# Fitting a nanobody to the KH-like domain of Der

The target is the KH-like domain of the GTPase Der from Heliobacterium modesticaldum. Its binding site sets aromatic and aliphatic side chains among threonines, arginines and lysines. A binder must cover the greasy surface while accommodating polar and charged groups that would otherwise face water.

Target sequence: RRISTSVLNELLADIQRVTPAPTDRGRRLKILFVTQTAVKPPTFVFFVNDEDLFHFSYRRHVENRFRETFGFEGVPMRFFIRERE

Starting nanobody: QVQLVESGGGLVQAGGSLRLACIASGRNSSGMDYAWFRQAPGKEREFVAAIDADEDSTYYGESVKGRFTISRDNAKNTVYLQMNRLKPEDTAVYFCAAVRLIEDDDGPDDVEDFWGQGTQVTVSS

Predicted starting complex, target first:
């Protein structure tokens, strides 16, 4: 199942508004954009301000919100994190 | 390998328009998801607009919504950013980015991202 880029980014904006990432070393993760690149398994690419700020606990929170919202409970998903070097 | 080349930047007066192009070349360069980002001096990168590979679903950053339009021409392997009603605050280097899936025998293995060198847009008052 492919989810449109607009729907993904609306959810992403809501996740960050409701539960902002914790700060690390005076900086906060900002997830700038997400898109789905595959459906088998569902595969998402996140563009972020700093990959090192995307800590495991916040990543799991985002993953759980995606599973809940789009009906992927128990579905293996792949998440890739990218930043412009 | 995929190369992205931006063009169409330049100097424009406030209220004017520019159209940026991002031309993709190289093996397996069709069917990618694209996004535009921008970065002004002394500021963090900002997401501008995106278009996905399939249904041309678009998404815009809040600061450009209603003024910028992203589109694609698959025959030319080109993504466009039409920028209208430009403001001095739009002054930045604009970067095109794309993502490609890497698959092996077991399905998706990794993703590749590609970035252009950027094109300068300067909006004078």

Numbering runs sequentially along each chain rather than following an antibody scheme. Nothing here is measured in a lab: both structures and outcomes are computed. Each candidate is made from, and compared with, the running best.

## A35W + D52V

Predicted affinity falls sharply. In the starting design, Ala35 of CDR1 rests against the target's Phe33, while Asp52 of CDR2 hydrogen-bonds to the target's Thr5. The candidate cannot be placed reliably on the target. Tryptophan may crowd the phenylalanine, and valine has no polar group to offer the threonine, but their effects cannot be separated.

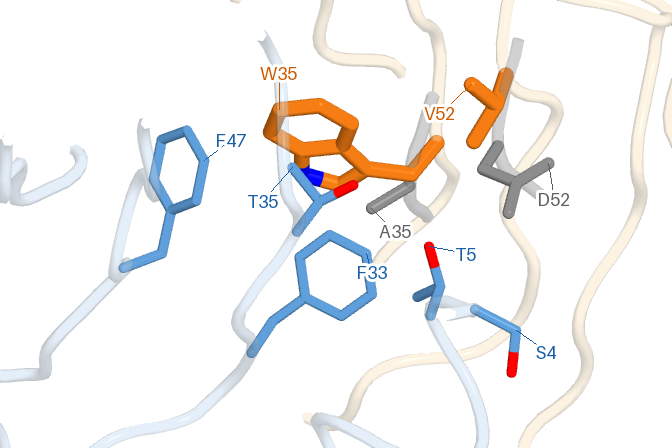
A35W + D52V near target Thr5 and Phe33, with old side chains in gray, new ones in orange and target residues in blue. Each close-up shows one of several predicted models, with close polar atoms joined by dashes; the discussion ignores those that don't recur across predictions.

## Y59L

This candidate is expected to be a weaker binder. Tyr59 in CDR2 lies against Ser6 and Asn9 of a target helix. Leucine keeps Asn9 and reaches the target's Phe33, but leaves Ser6, and the binder's Asp52 and Pro108 also lose contacts. A flat ring with a polar tip may suit this polar surface better than a branched hydrocarbon.

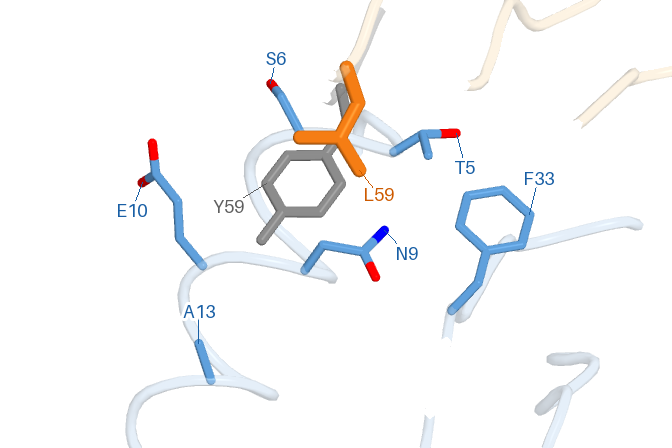
Y59L beside target Ser6, Asn9 and Phe33.

## T58H + D113W

The pair is predicted to impair binding severely. Thr58 in CDR2 only grazes the target's Ser6, whereas Asp113 in CDR3 touches the target's Phe47 and forms a salt bridge with its Arg82. No trustworthy complex emerges for the candidate. Replacing a small polar partner of arginine with a bulky indole is a plausible cause, though the histidine may contribute.

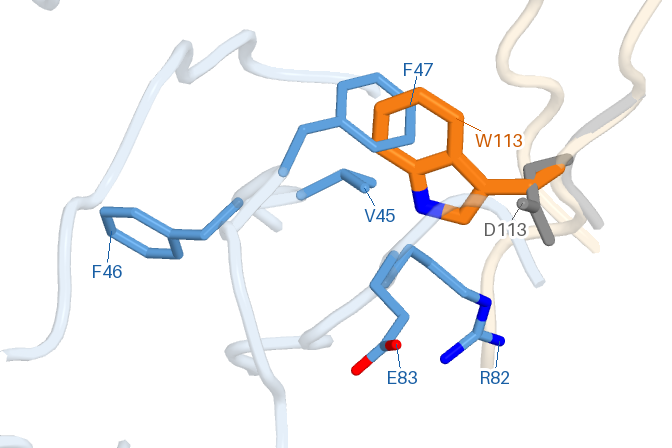
D113W near target Phe47 and Arg82, with the variant laid onto the earlier design's pose.

## P108V

Predicted affinity is essentially unchanged. Pro108 in CDR3 nestles against the target's Lys40 and Pro41, and its backbone hydrogen-bonds to the target's Arg78. Valine retains only a glancing contact with Arg78, which suggests that the proline's contacts contribute little here. The starting design remains the running best.

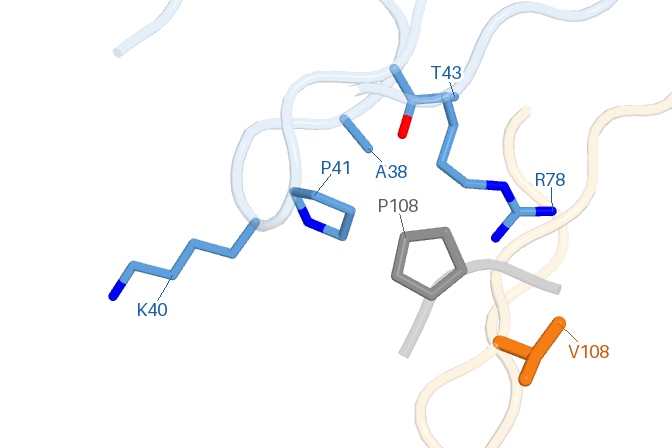
P108V near target Lys40, Pro41 and Arg78.

## V99I

The prediction hardly moves. Val99 in CDR3 touches Thr37, Val45 and Phe47 on the target's strands. Isoleucine, one carbon larger, keeps the two hydrophobic partners and loses Thr37. Either branched side chain seems adequate, and valine stays.

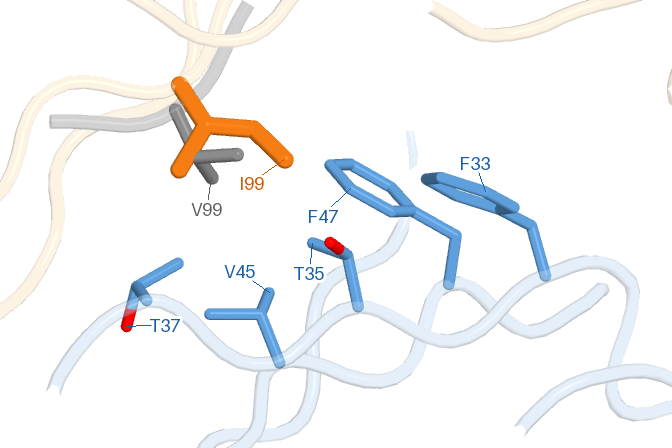
V99I against target Thr37, Val45 and Phe47.

## D109G

Predicted affinity increases. Asp109 in CDR3 only brushes the target's Phe80, while glycine makes a backbone hydrogen bond to the target's Arg78. The binder's Ser57 loses its bond to the target's Ser6. Glycine can adopt backbone angles that are difficult for other residues, which may let the loop turn toward the arginine. This candidate becomes the running best.

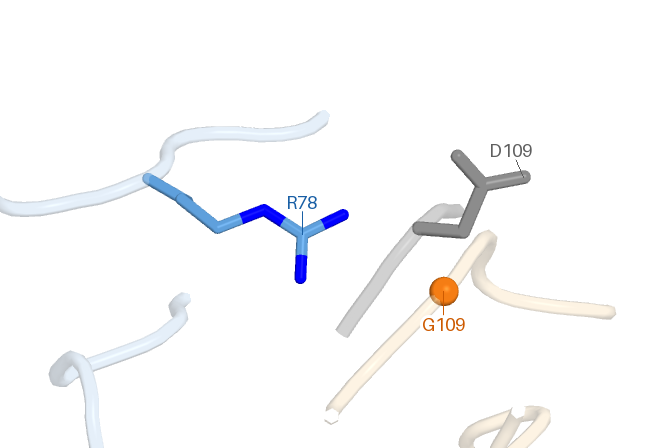
D109G beside target Arg78.

## D52Y

Predicted affinity drops steeply. In the running best, Asp52 of CDR2 forms a salt bridge with the target's Arg2 and hydrogen-bonds to both the backbone and side chain of its Thr5. With tyrosine, the binding arrangement becomes uncertain. The ring may be too large for this spot near the start of the target's helix.

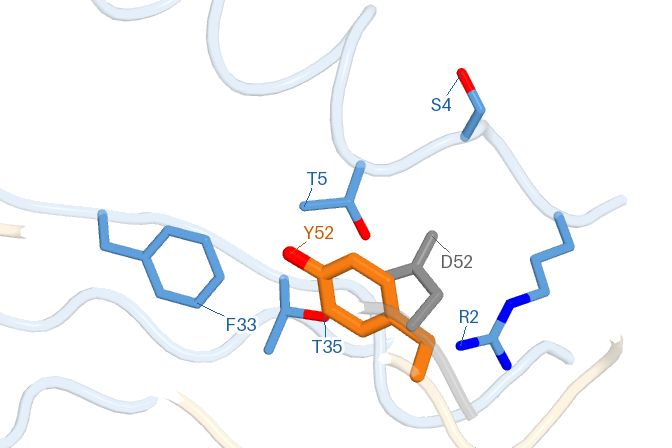
D52Y near target Arg2 and Thr5.

## Y59L on the Gly109 background

The mutation is again predicted to impair binding. As before, leucine trades tyrosine's contact with the target's Ser6 for one with its Phe33, keeping Asn9. This time no other contacts are lost, which points to the local exchange itself as unfavorable.

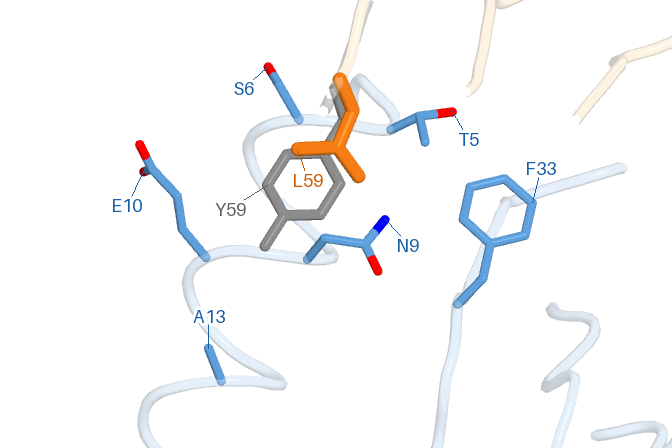
Y59L near target Ser6, Asn9 and Phe33.

## D52G

Predicted affinity holds roughly steady. Glycine gives up the aspartate's salt bridge to the target's Arg2 and its hydrogen bonds to Thr5, while the binder's Ser57 picks up a bond to the Thr5 backbone. The aspartate's bonds thus appear replaceable, so tyrosine's penalty more likely comes from what it adds. Asp52 is retained.

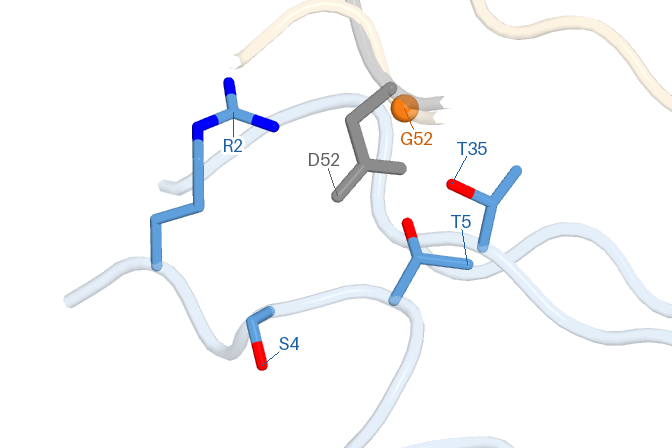
D52G near target Arg2 and Thr5.

## D52E

This candidate is expected to bind about as well as the running best. Glutamate preserves the hydrogen bonds to the target's Thr5 but not the salt bridge to its Arg2, and the binder's Asp33, Glu44 and Arg45 each lose a contact. A longer side chain seems acceptable when it is flexible and ends in a carboxylate. The mutation is not kept.

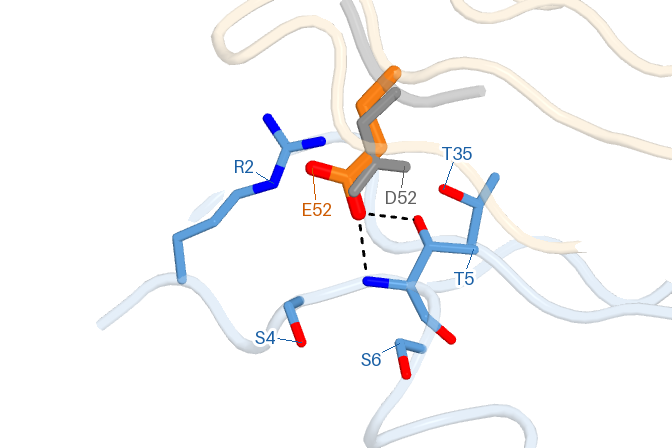
D52E beside target Arg2, Thr5 and Ser6.

## S29V + D33N

Predicted affinity rises. Both positions lie in CDR1, where neither serine nor valine at 29 maintains contact with the target. Asp33 hydrogen-bonds to the target's Thr35 and forms a salt bridge with its Arg2. Asparagine loses that bridge, keeps the Thr35 bond and adds one to the backbone of the target's Gln36.

An amide can both donate and accept hydrogen bonds, which may suit the edge of a strand. However, Val29 could also influence the loop's shape, so the credit belongs to the pair. Both mutations enter the running best.

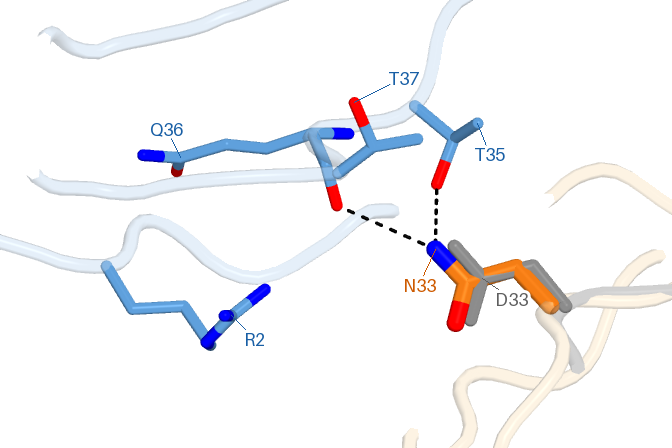
D33N near target Arg2, Thr35 and Gln36.

## Y59K

This candidate is expected to be a much weaker binder. Lysine touches the target's Ser6 and Asn9 just as tyrosine does, so the contacts do not explain the drop. Together with the leucine results, it suggests that the rigid aromatic ring matters in this part of CDR2.

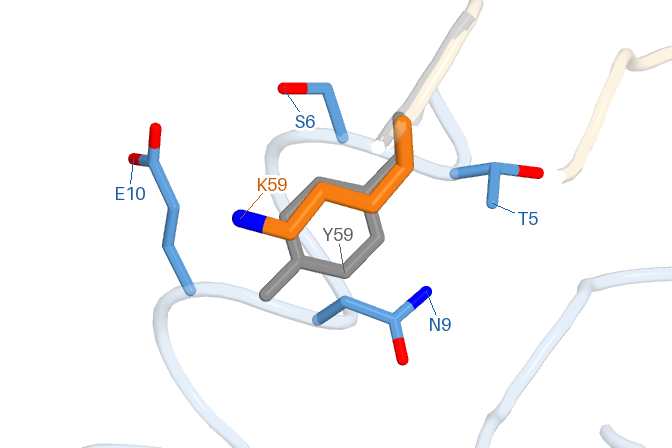
Y59K against target Ser6 and Asn9.

## D52L

Predicted affinity decreases greatly. Aspartate's hydrogen bonds to the target's Thr5 give way to faint leucine contacts with Thr5 and Thr35. The binder's Asn33, Ala35 and Glu44 also lose interactions. Since glycine and glutamate are tolerated, the likely problem is nonpolar bulk, which may shield polar target groups from water without bonding to them.

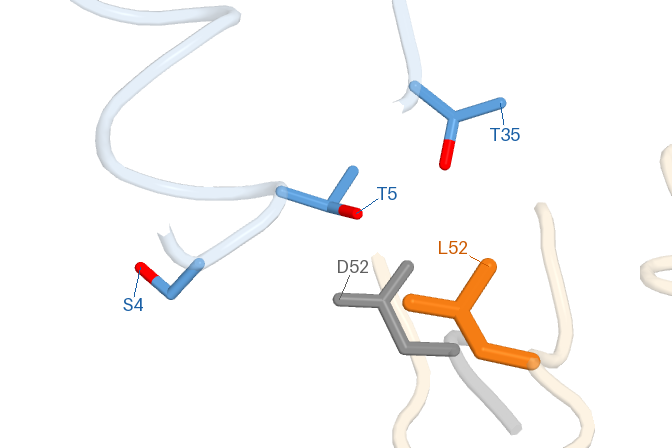
D52L near target Thr5 and Thr35.

## D113N

The mutation is predicted to improve binding. Asparagine stays against the target's Arg82, with a hydrogen bond replacing the salt bridge. Elsewhere in CDR3, Val99 shifts from the target's Thr37 to Thr35, the backbone of Arg100 bonds to Thr37, and Leu101 reaches the target's Arg2. The binder's Asn33 loses its bond to the target's Gln36.

A neutral amide may be easier to bury than a carboxylate while still satisfying the arginine, and the resettled loop may also help. This candidate becomes the running best.

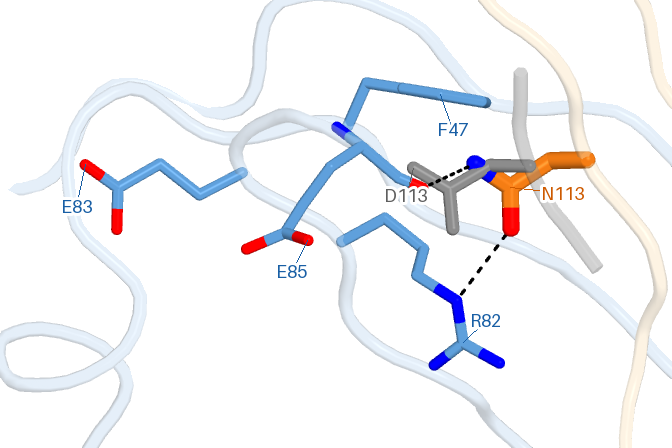
D113N near target Phe47 and Arg82.

## I102Y

Predicted affinity stays about level. Ile102 in CDR3 makes a backbone-to-backbone hydrogen bond with the target's Thr37. Tyrosine preserves it and adds a backbone bond to the target's Arg2, while the binder's Gly109 loses its bond to Arg78. Contacts made through the main chain can survive a very different side chain. Isoleucine stays.

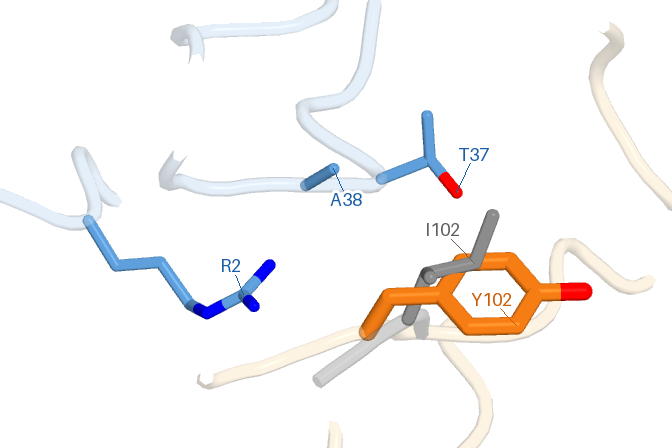
I102Y near target Arg2, Thr37 and Ala38.

## D56G

No appreciable change is predicted. Neither aspartate nor glycine at this CDR2 position engages the target persistently, and the binder's Arg45 loses a contact with the target's Leu32. Removing an acidic residue is apparently not enough in itself, and the mutation is set aside.

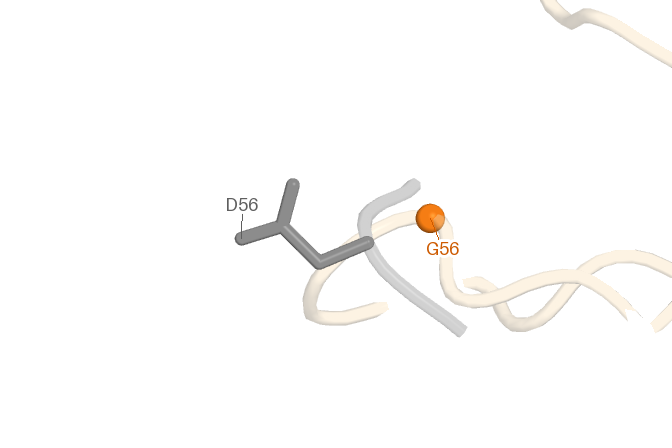
D56G with the old binder laid onto the new pose and no target residue close enough to draw.

## I102L + P108Q

Predicted affinity falls heavily. In CDR3, Leu102 lacks isoleucine's backbone bond to the target's Thr37. Gln108 gives up proline's contact with the target's Ala38 and its bond to Arg78, which it now only skims. The binder's Arg45, Arg100 and Leu101 also lose contacts, although Asn33 and Val99 gain some.

Each position has tolerated a different substitution alone. These particular residues, or their combination, may pull the loop out of register, but neither can be singled out.

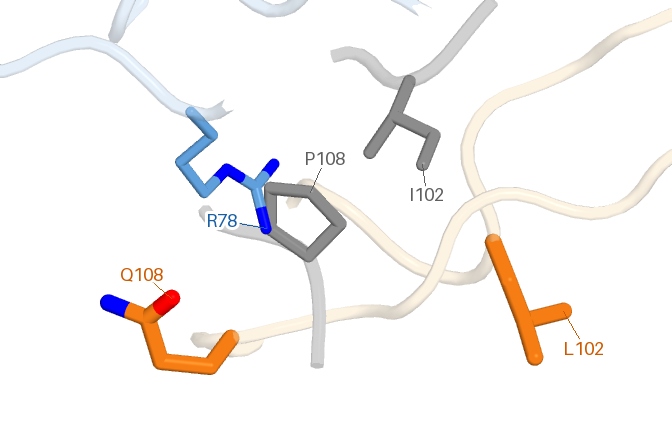
I102L + P108Q near target Arg78, with the old binder laid onto the new pose.

## D105W

Predicted affinity is much the same. Asp105 in CDR3 forms a salt bridge with the target's Lys40. Tryptophan instead spreads across the target's Ala38, Thr43, Arg78 and Phe80 and bonds backbone to backbone with Lys40. The binder's Val99 and Glu103 gain contacts, while Gly109 loses its Arg78 bond. The broader contact may merely offset what is lost, and Asp105 is retained.

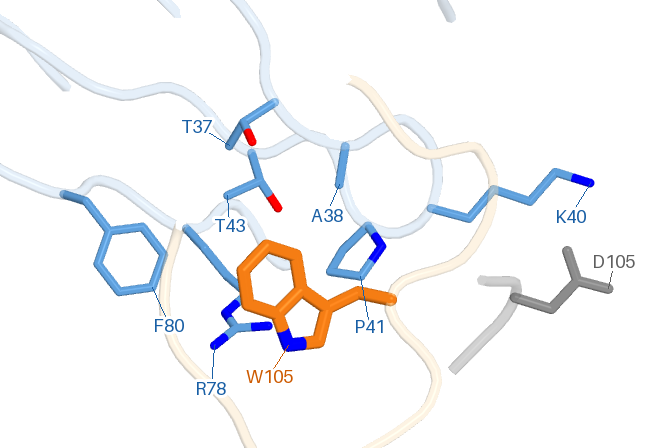
D105W near target Ala38, Lys40, Thr43, Arg78 and Phe80, with the old binder laid onto the new pose.

## What this target wants from a binder

The best design overall carries S29V + D33N + D109G + D113N. It is expected to be a much stronger binder than the starting nanobody, and its interface is modelled with confidence.

Final sequence: QVQLVESGGGLVQAGGSLRLACIASGRNVSGMNYAWFRQAPGKEREFVAAIDADEDSTYYGESVKGRFTISRDNAKNTVYLQMNRLKPEDTAVYFCAAVRLIEDDDGPGDVENFWGQGTQVTVSS

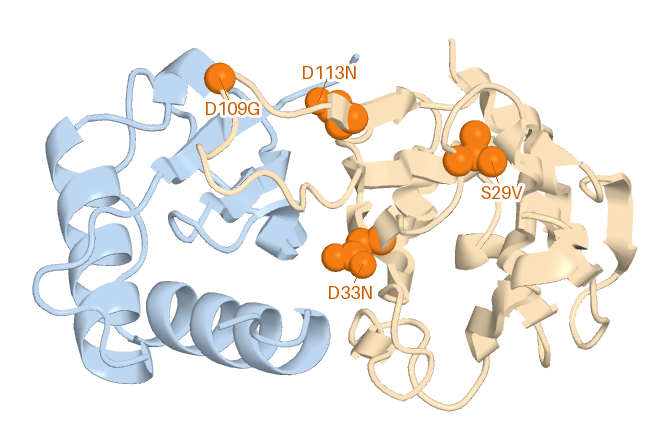
The whole final complex, with the target in pale blue, the binder in pale orange and side chains that differ from the start as orange spheres.

The predictions favor a hydrophobic center. The binder's Ala35, Phe37, Phe47, Ala50, Val99, Val111 and Trp115 together cover the target's Leu32, Phe33, Val45, Phe47 and Phe80. Of these binder positions, only 99 is varied alone, and it accepts valine or isoleucine. Around this center, the binder's Glu44, Glu103, Asp105 and Asp110 pair with target arginines and lysines, and the CDR3 backbone bonds to the target's Thr37, Lys40 and Arg78.

Despite those positive charges, the predictions favor neutral residues at certain binder positions: glycine at 109 near the target's Arg78, asparagine at 113 against its Arg82, and asparagine at 33 beside its Thr35, the last tested only with Val29. Along the target's helix, they favor tyrosine at binder position 59 and an acidic residue or glycine at 52.

They argue against leucine or lysine at 59, leucine or tyrosine at 52, and the pairs A35W + D52V, T58H + D113W and I102L + P108Q. In these models, the fit of each side chain to its surroundings appears to matter more than adding contacts or preserving every salt bridge.